# Fitting a nanobody to the sulfurtransferase subunit TusB

The nanobody in this study covers a stretch of TusB that runs from a helix, across the edge of a β-sheet, to a neighbouring loop, mixing small nonpolar side chains with polar and charged ones. This TusB is a sulfurtransferase complex subunit from Oceanospirillaceae. All structures and binding effects here come from calculation rather than experiment.

Target sequence: MSLHTLNKAPSGSSAIQDCLSALQAGDALLLIEDGVYAALDAYSPLFQHAESLAVDCYVLSADTDARGLSTLNPLFKAATYSTFVELSCQHHPVVSWA

Starting nanobody: QVQLAESGGGLVQAGGSLRLSCAASGRTIRIYAPGWFRQAPGKERDFVAGIGWNSGTTYYADSVKGRFTITRDNYKNTLYLQMDSLKPEDTAVYYCKGLAYDSSTGYRDYVWGQGTLVTVSS

A model of the two together, with the target as the first chain:
Amino acid sequence: MSLHTLNKAPSGSSAIQDCLSALQAGDALLLIEDGVYAALDAYSPLFQHAESLAVDCYVLSADTDARGLSTLNPLFKAATYSTFVELSCQHHPVVSWA
Amino acid sequence: QVQLAESGGGLVQAGGSLRLSCAASGRTIRIYAPGWFRQAPGKERDFVAGIGWNSGTTYYADSVKGRFTITRDNYKNTLYLQMDSLKPEDTAVYYCKGLAYDSSTGYRDYVWGQGTLVTVSS
């Protein structure tokens, strides 16, 4: 089961579409940097398939705090850098979507 | 604080049926992105079935399509797996998993159940 990281906002890149297309059942997804904008409620329809695949979805709290984001899609659990390290150790491979 | 509990496992003959249940502990718990996984002896844990929280869209592993049905009862906050036409290859410990949210405490975390054993004899 793989860990996917996404650092591009949905409005500025096709990276999110590529990332979502590559998800497999039981993978983990971590939004970082500008990718945390995908966790806004307006983008929740994009993650319907990820839900049905039982993908564990995280958003890096350092990056949401830095951008002043507070009301997010309930699918995403807040993660710390410590969480990111743990996920990277538990998943192979780690795939970055830039 | 929040735990998932599976039930309904047991011994069944090939061709038989079982219905697994998964319930969250706690009065105000919601489960997002719930799914069933299984682990056969000596193997990695494999995805079985999932259901979307809002859409109700289902997805099944190829090995169980047409035989297993995932459903959810939002009133009881319970996830089900109906397993029909069981084969010896379905023998495994079955786990439910999801993102548990408790609105009364703000608890939110990915949680696994303890597992329930399904044995299918030939």

Residues are numbered sequentially along each chain, without an antibody numbering scheme. The binder's CDR2 lies along the target's helix at Gln48 to Leu53, while its framework residues Phe37 and Phe47 cover target Ala54. CDR3 reaches the target's strand at Asp56 to Tyr58 and the segment from Pro74 to Lys77.

Every mutation is in the binder. Each mutant is built on, and compared with, the best design so far, called the incumbent.

## Mutant 1: Tyr110Phe

Tyr110, in CDR3, rests against target Asp56, Tyr58 and Lys77 and hydrogen-bonds to the backbone of target Cys57. With phenylalanine here, the binder is predicted to bind much more strongly, and this mutant becomes the incumbent.

The ring keeps its neighbours but loses the hydrogen bond, while binder Ala33 gains a backbone hydrogen bond to target Glu51. Perhaps the hydroxyl cost more to bury than its bond repaid, and removing it lets the binder settle better.

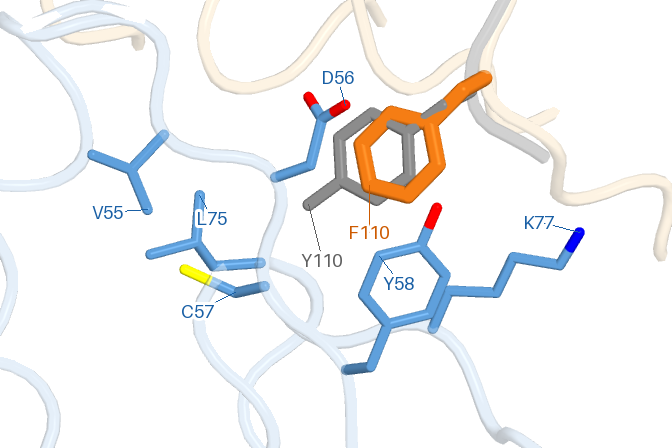
Tyr110Phe beside target Asp56, Cys57, Tyr58 and Lys77, with the old side chain in gray, the new one in orange and target residues in blue. These views use one predicted model apiece and draw its polar contacts as dashes; only those that persist from model to model count as bonds in the text.

## Mutant 2: Phe110Lys

Phe110 sits among target Asp56, Tyr58 and Lys77. Changing it to lysine sharply lowers predicted affinity.

No reliable bound arrangement emerges. Lysine could in principle pair with the aspartate, but it also brings positive charge near target Lys77 and gives up a flat packing surface, which probably matters more.

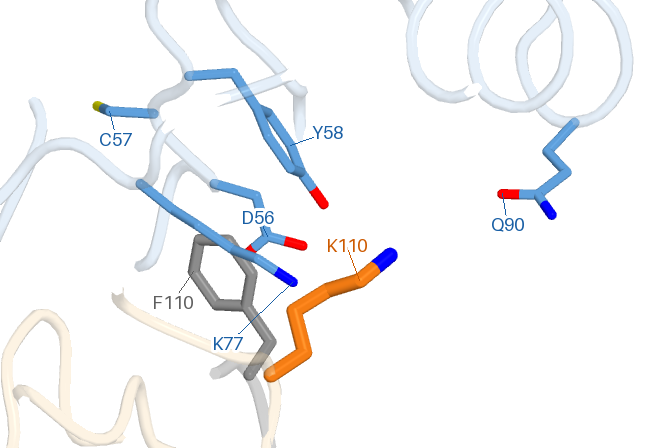
Phe110Lys, laid onto the earlier design's pose, near target Asp56, Tyr58 and Lys77.

## Mutant 3: Thr58Pro, Tyr59Val and Phe110Leu

In CDR2, Thr58 grazes target Ser52, and Tyr59 lies against target His49, Ser52 and Leu53. Phe110 covers target Asp56, Tyr58 and Lys77. Introduced together, proline, valine and leucine are a major setback for predicted binding.

The binder's placement becomes uncertain. Proline restricts the backbone and the other mutations remove aromatic rings, but this mutant cannot separate their effects.

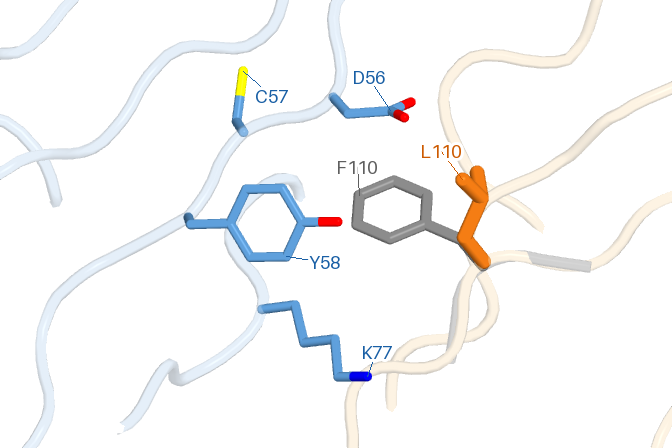
Phe110Leu, laid onto the earlier design's pose, with target Asp56, Cys57, Tyr58 and Lys77.

## Mutant 4: Phe110Arg

Consider arginine in place of the ring that meets target Asp56, Tyr58 and Lys77. Relative to the incumbent, computed affinity is greatly lowered.

Again there is no trustworthy pose. Arginine has a flat end that can stack, yet it fares like lysine, suggesting that a long, positive side chain suits this site poorly.

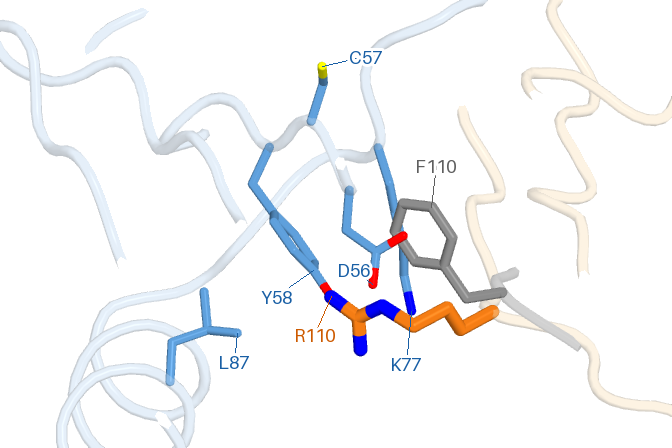
Phe110Arg, laid onto the earlier design's pose, among target Asp56, Tyr58 and Lys77.

## Mutant 5: Tyr32Arg

Tyr32, in CDR1, leans on target Pro74. The arginine mutant is predicted to bind far more weakly than the incumbent.

Arg32 leaves the proline and forms a salt bridge with target Glu51. Binder Tyr59 trades target His49 for Ala25, and binder Arg108 moves its hydrogen bond from the backbone of target Pro74 to that of Phe76. An exposed salt bridge apparently cannot repay the lost packing of ring on proline and these shifts.

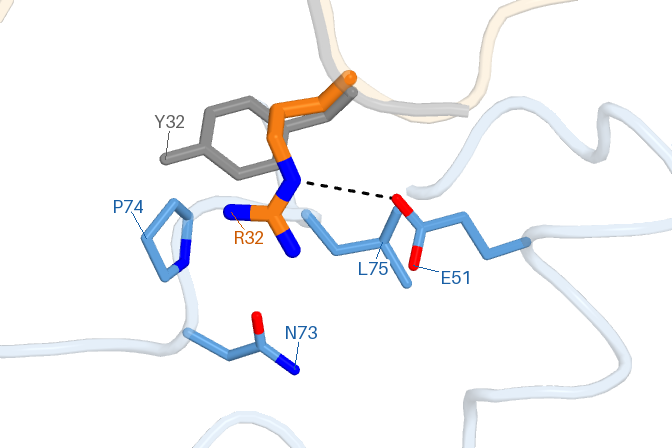
Tyr32Arg with target Glu51, Asn73, Pro74 and Leu75.

## Mutant 6: Phe110Trp

Tryptophan enlarges the aromatic group at position 110, where phenylalanine contacts target Asp56, Tyr58 and Lys77. The mutation cuts modelled affinity steeply.

The complex has no dependable geometry. Aromatic character alone is evidently insufficient, and the double ring may be too large for a space that accepts a single one.

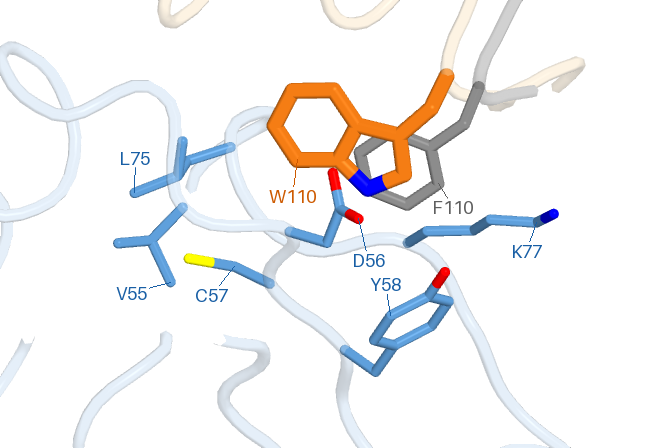
Phe110Trp beside target Val55 to Tyr58, Leu75 and Lys77.

## Mutant 7: Trp53Tyr

Trp53, in CDR2, hydrogen-bonds to target Glu51 through its backbone. Introduced into this binder, tyrosine is an improvement for predicted binding, and the mutant becomes the incumbent.

Tyr53 keeps the same backbone bond and adds nothing new, so the contacts do not explain the gain. A smaller, more polar ring may simply suit this spot in the loop.

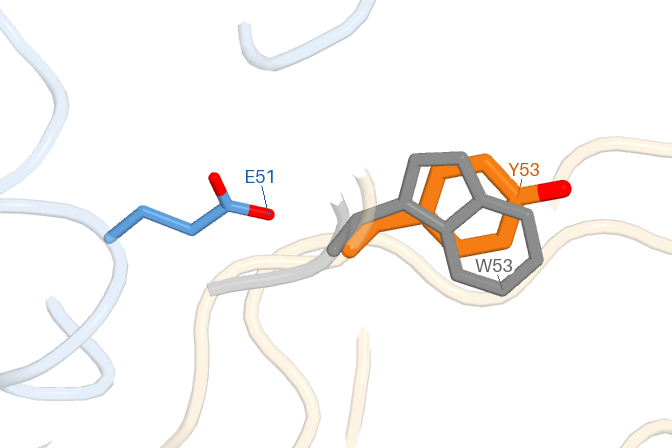
Trp53Tyr next to target Glu51.

## Mutant 8: Ser103Tyr

Consider tyrosine at CDR3 position 103, where serine has no lasting contact with the target. Predicted affinity is neither appreciably raised nor lowered, and the incumbent stays.

Tyrosine finds no consistent partner either. Extra surface is unlikely to help when it does not reach the target.

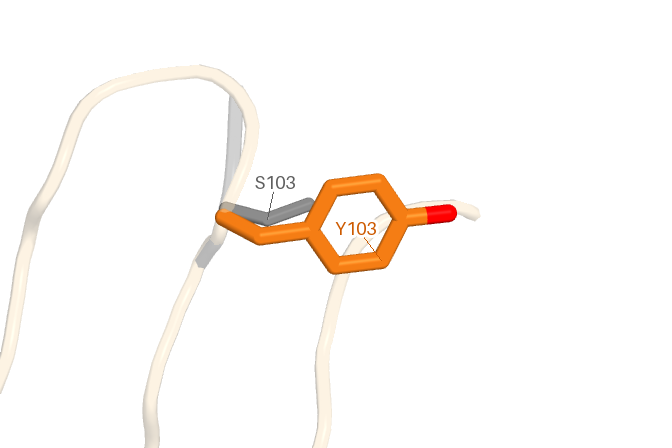
Ser103Tyr, with no target residue close enough to be drawn.

## Mutant 9: Gly50His

Gly50, at the start of CDR2, only brushes target Ser52. With histidine here, the binder is expected to bind much more weakly than the incumbent.

Its position on the target is unresolved. A glycine with little contact can still matter, since having no side chain may be what lets the target's helix come close.

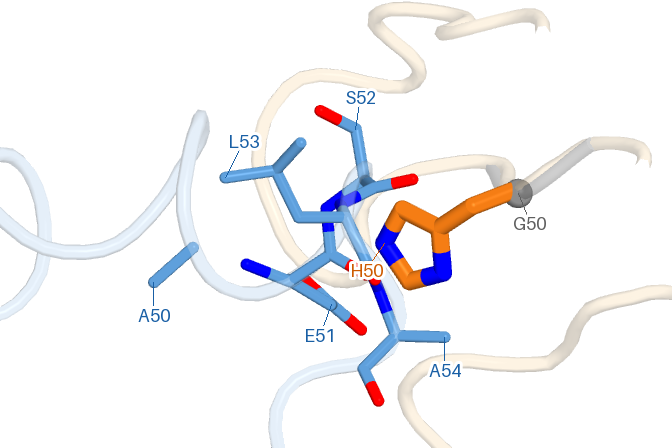
Gly50His, laid onto the earlier design's pose, facing target Ala50 to Ala54.

## Mutant 10: Gly50Asp

Aspartate puts a smaller, negative side chain at the same glycine, just within reach of target Ser52. This strongly reduces predicted affinity.

No convincing complex forms. Since such different side chains both fail, lack of room is the likeliest common cause.

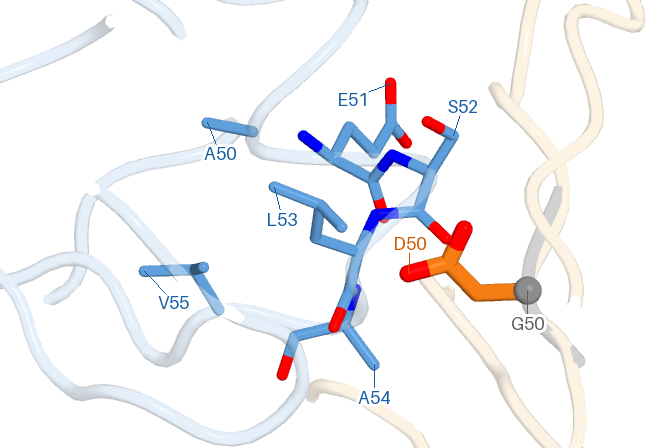
Gly50Asp, laid onto the earlier design's pose, facing target Ala50 to Val55.

## Mutant 11: Tyr59Asp, Ser103Tyr and Arg108Asn

Tyr59 lies against target His49, Ser52 and Leu53, while Ser103 has no steady partner. Arg108, in CDR3, contacts target Pro74 and Lys77 and hydrogen-bonds to the proline's backbone. Together, the three mutations improve predicted binding, and all pass into the new incumbent.

Asp59 hydrogen-bonds to target His49 and Ser52 while staying against Ser52 and Leu53. Asn108 hydrogen-bonds to the backbone of target Pro74 and Phe76, and its own backbone bonds to target Lys77. Binder Tyr101 now meets target Pro74, binder Lys97 loses its bond to the backbone of target Ala54, and Tyr103 remains unengaged.

Short polar side chains plausibly match the exposed bonding groups here, and losing arginine removes a positive charge beside target Lys77. Ser103Tyr was neutral alone, so the gain probably comes from position 59, 108 or both.

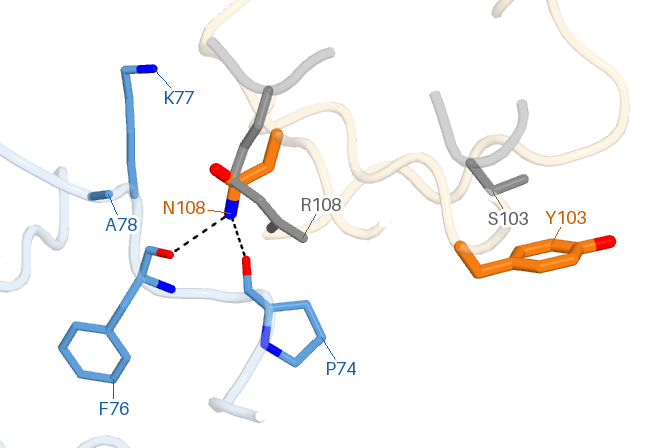
Arg108Asn and Ser103Tyr, with target Pro74, Phe76, Lys77 and Ala78.

## Mutant 12: Tyr101Trp

Consider tryptophan for CDR3's Tyr101, which rests on target Pro74. Computed affinity stays about level, so the incumbent keeps its tyrosine.

Trp101 touches the same proline and nothing more. Either ring seems able to cover it.

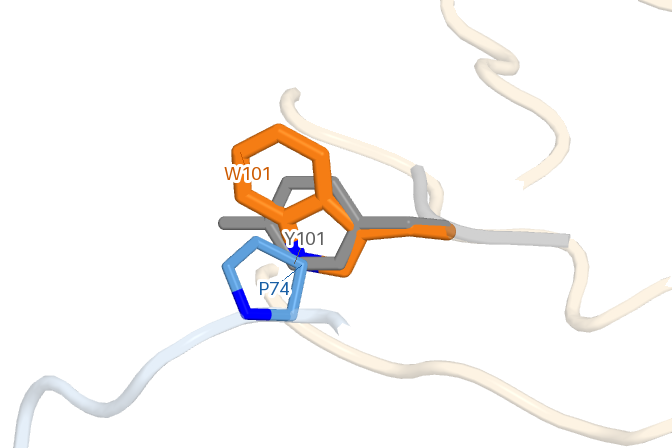
Tyr101Trp against target Pro74.

## Mutant 13: Tyr32Ile, Gly50Val and Thr57Tyr

Tyr32 contacts target Pro74, Gly50 skims target Ser52, and CDR2's Thr57 presses against that same serine. The triple mutant is predicted to bind far more weakly than the incumbent.

It cannot be placed with confidence. Valine at 50 fits the crowding suspected earlier, but the lost ring at 32 and added bulk at 57 could also contribute.

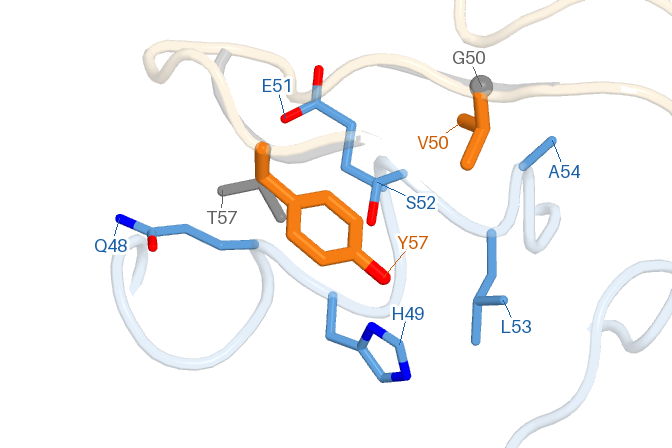
Thr57Tyr and Gly50Val, laid onto the earlier design's pose, near target Gln48, His49 and Glu51 to Ala54.

## Mutant 14: Phe110Leu

Leucine now comes alone, replacing the ring against target Asp56, Tyr58 and Lys77. It greatly lowers predicted affinity.

No well-defined pose results. Leucine is nonpolar and uncharged, so hydrophobicity is not enough, and the site appears to need the flat shape of a six-membered ring. This mutation might also have sufficed to undo mutant 3.

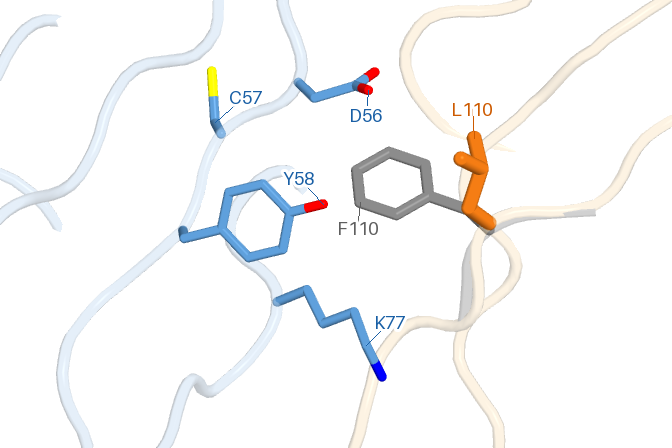
Phe110Leu, laid onto the earlier design's pose, beside target Asp56, Cys57, Tyr58 and Lys77.

## Mutant 15: Gly52Lys

The binder's Gly52, in CDR2, makes glancing contact with target Glu51 and Ser52. Lysine here is a setback for modelled binding.

Lys52 lies against target Gln48 and Glu51, forming a salt bridge with the latter. Binder Thr57 gains a hydrogen bond to target Gln48 but leaves target Ser52, and binder Ser55 loses Gln48. The added side chain seems to displace its neighbours, at a cost the salt bridge does not cover.

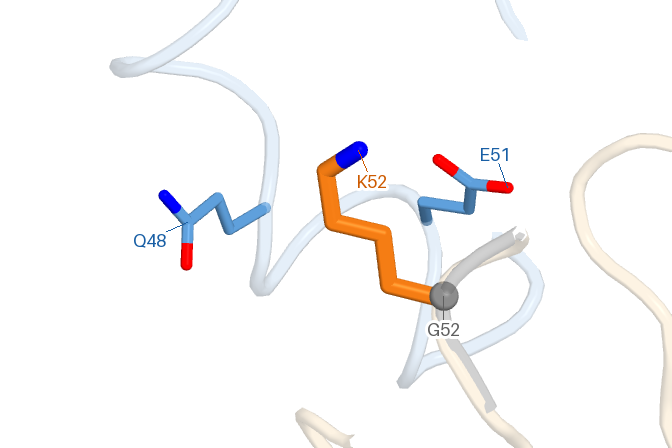
Gly52Lys with target Gln48 and Glu51.

## Mutant 16: Ile51Val

Consider valine for CDR2's Ile51, which lies at the fringe of target Glu51 and Ser52. Expected affinity is essentially unchanged, and the incumbent stands.

Valine keeps the same faint contacts. The missing carbon probably contributed little to the interface.

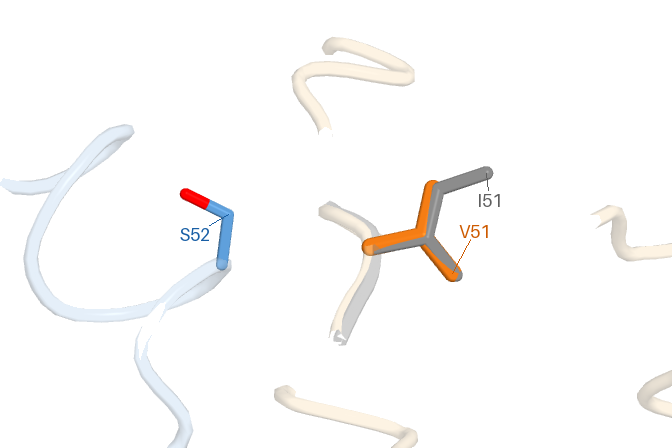
Ile51Val near target Ser52.

## Mutant 17: Asp109Asn

Asp109, in CDR3, forms a salt bridge with target Lys77. With asparagine, the binder is predicted to bind much more weakly than the incumbent.

Asn109 hardly reaches the lysine. Because the mutation preserves size while removing charge, the result points to the salt bridge as an important anchor.

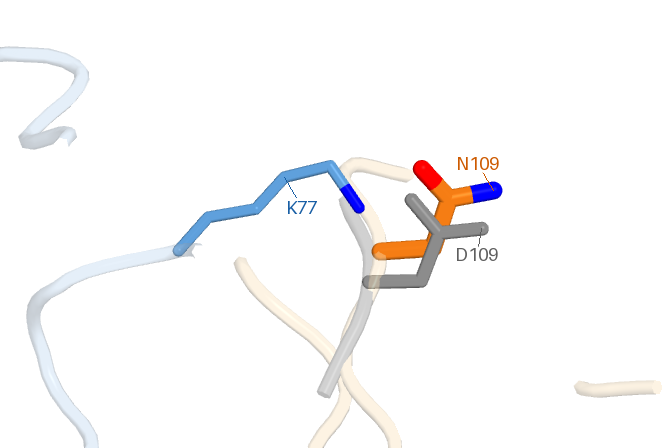
Asp109Asn beside target Lys77.

## Mutant 18: Tyr32Asn, Gly52Glu and Ser55Arg

Tyr32 rests on target Pro74, Gly52 grazes target Glu51 and Ser52, and CDR2's Ser55 contacts target Gln48. These mutations together lower computed affinity substantially.

Asn32 hydrogen-bonds to the backbone of target Pro74, and Arg55 retains contact with target Gln48. Glu52 meets target Gln48, Glu51 and Ser52, bringing negative charges close together. Binder Thr57 leaves target Ser52, and binder Asn108 loses its backbone bond to target Lys77. Repulsion, crowding and the missing ring are all plausible causes, though none is isolated.

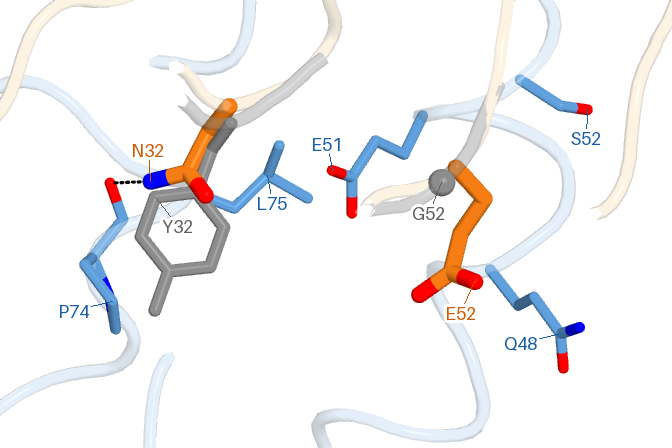
Gly52Glu and Tyr32Asn with target Gln48, Glu51, Ser52, Pro74 and Leu75.

## Mutant 19: Pro34Ser

Pro34, in CDR1, touches target Glu51 only lightly. Introduced into this binder, serine is a large setback for predicted binding.

Ser34 has no persistent target contact. Binder Ala33 and Asn108 lose their backbone bonds to target Glu51 and Lys77 respectively, although binder Lys97 regains its bond to target Ala54. Proline's rigidity probably holds the neighbouring backbone in position.

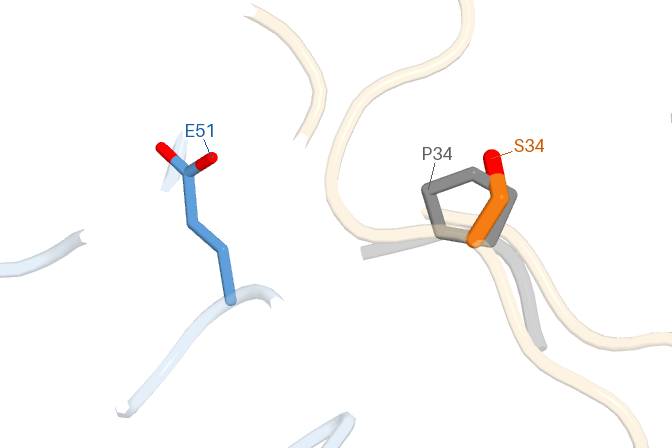
Pro34Ser near target Glu51.

## What TusB wants from a binder

The best design is mutant 11, which carries Tyr110Phe, Trp53Tyr, Tyr59Asp, Ser103Tyr and Arg108Asn. It has a confidently modelled interface and is predicted to bind far more strongly than the starting nanobody.

Final sequence: QVQLAESGGGLVQAGGSLRLSCAASGRTIRIYAPGWFRQAPGKERDFVAGIGYNSGTTDYADSVKGRFTITRDNYKNTLYLQMDSLKPEDTAVYYCKGLAYDYSTGYNDFVWGQGTLVTVSS

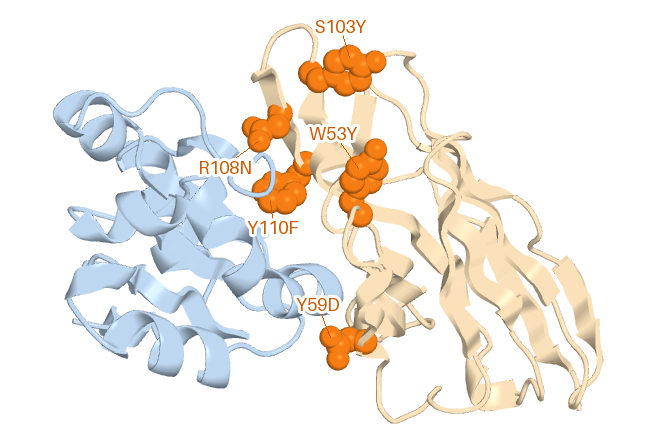
The whole final complex, with the target in pale blue, the binder in pale orange and side chains that differ from the start as orange spheres.

At the target's strand, the predictions favor phenylalanine at binder position 110, against target Asp56, Tyr58 and Lys77. Tyrosine is a much poorer second, and leucine, tryptophan, lysine and arginine all lose the pose. Beside it, they favor a negative charge at 109 for target Lys77. Binder Lys97 pairs with target Asp56, and binder Phe37 and Phe47 cover target Ala54, though these were never varied.

Around target Pro74, the predictions favor keeping binder Tyr32 and accept either tyrosine or tryptophan at 101. Along the target's helix, they favor glycines at binder positions 50 and 52, proline at 34, and tyrosine over tryptophan at 53. Binder Asp59 and Asn108 supply short hydrogen-bonding side chains for the helix and the loop, with support only in combination. The changes tried at 51 and 103 matter little.

The predictions argue against filling those glycine positions, loosening CDR1, or adding a salt bridge to target Glu51 at the expense of existing packing.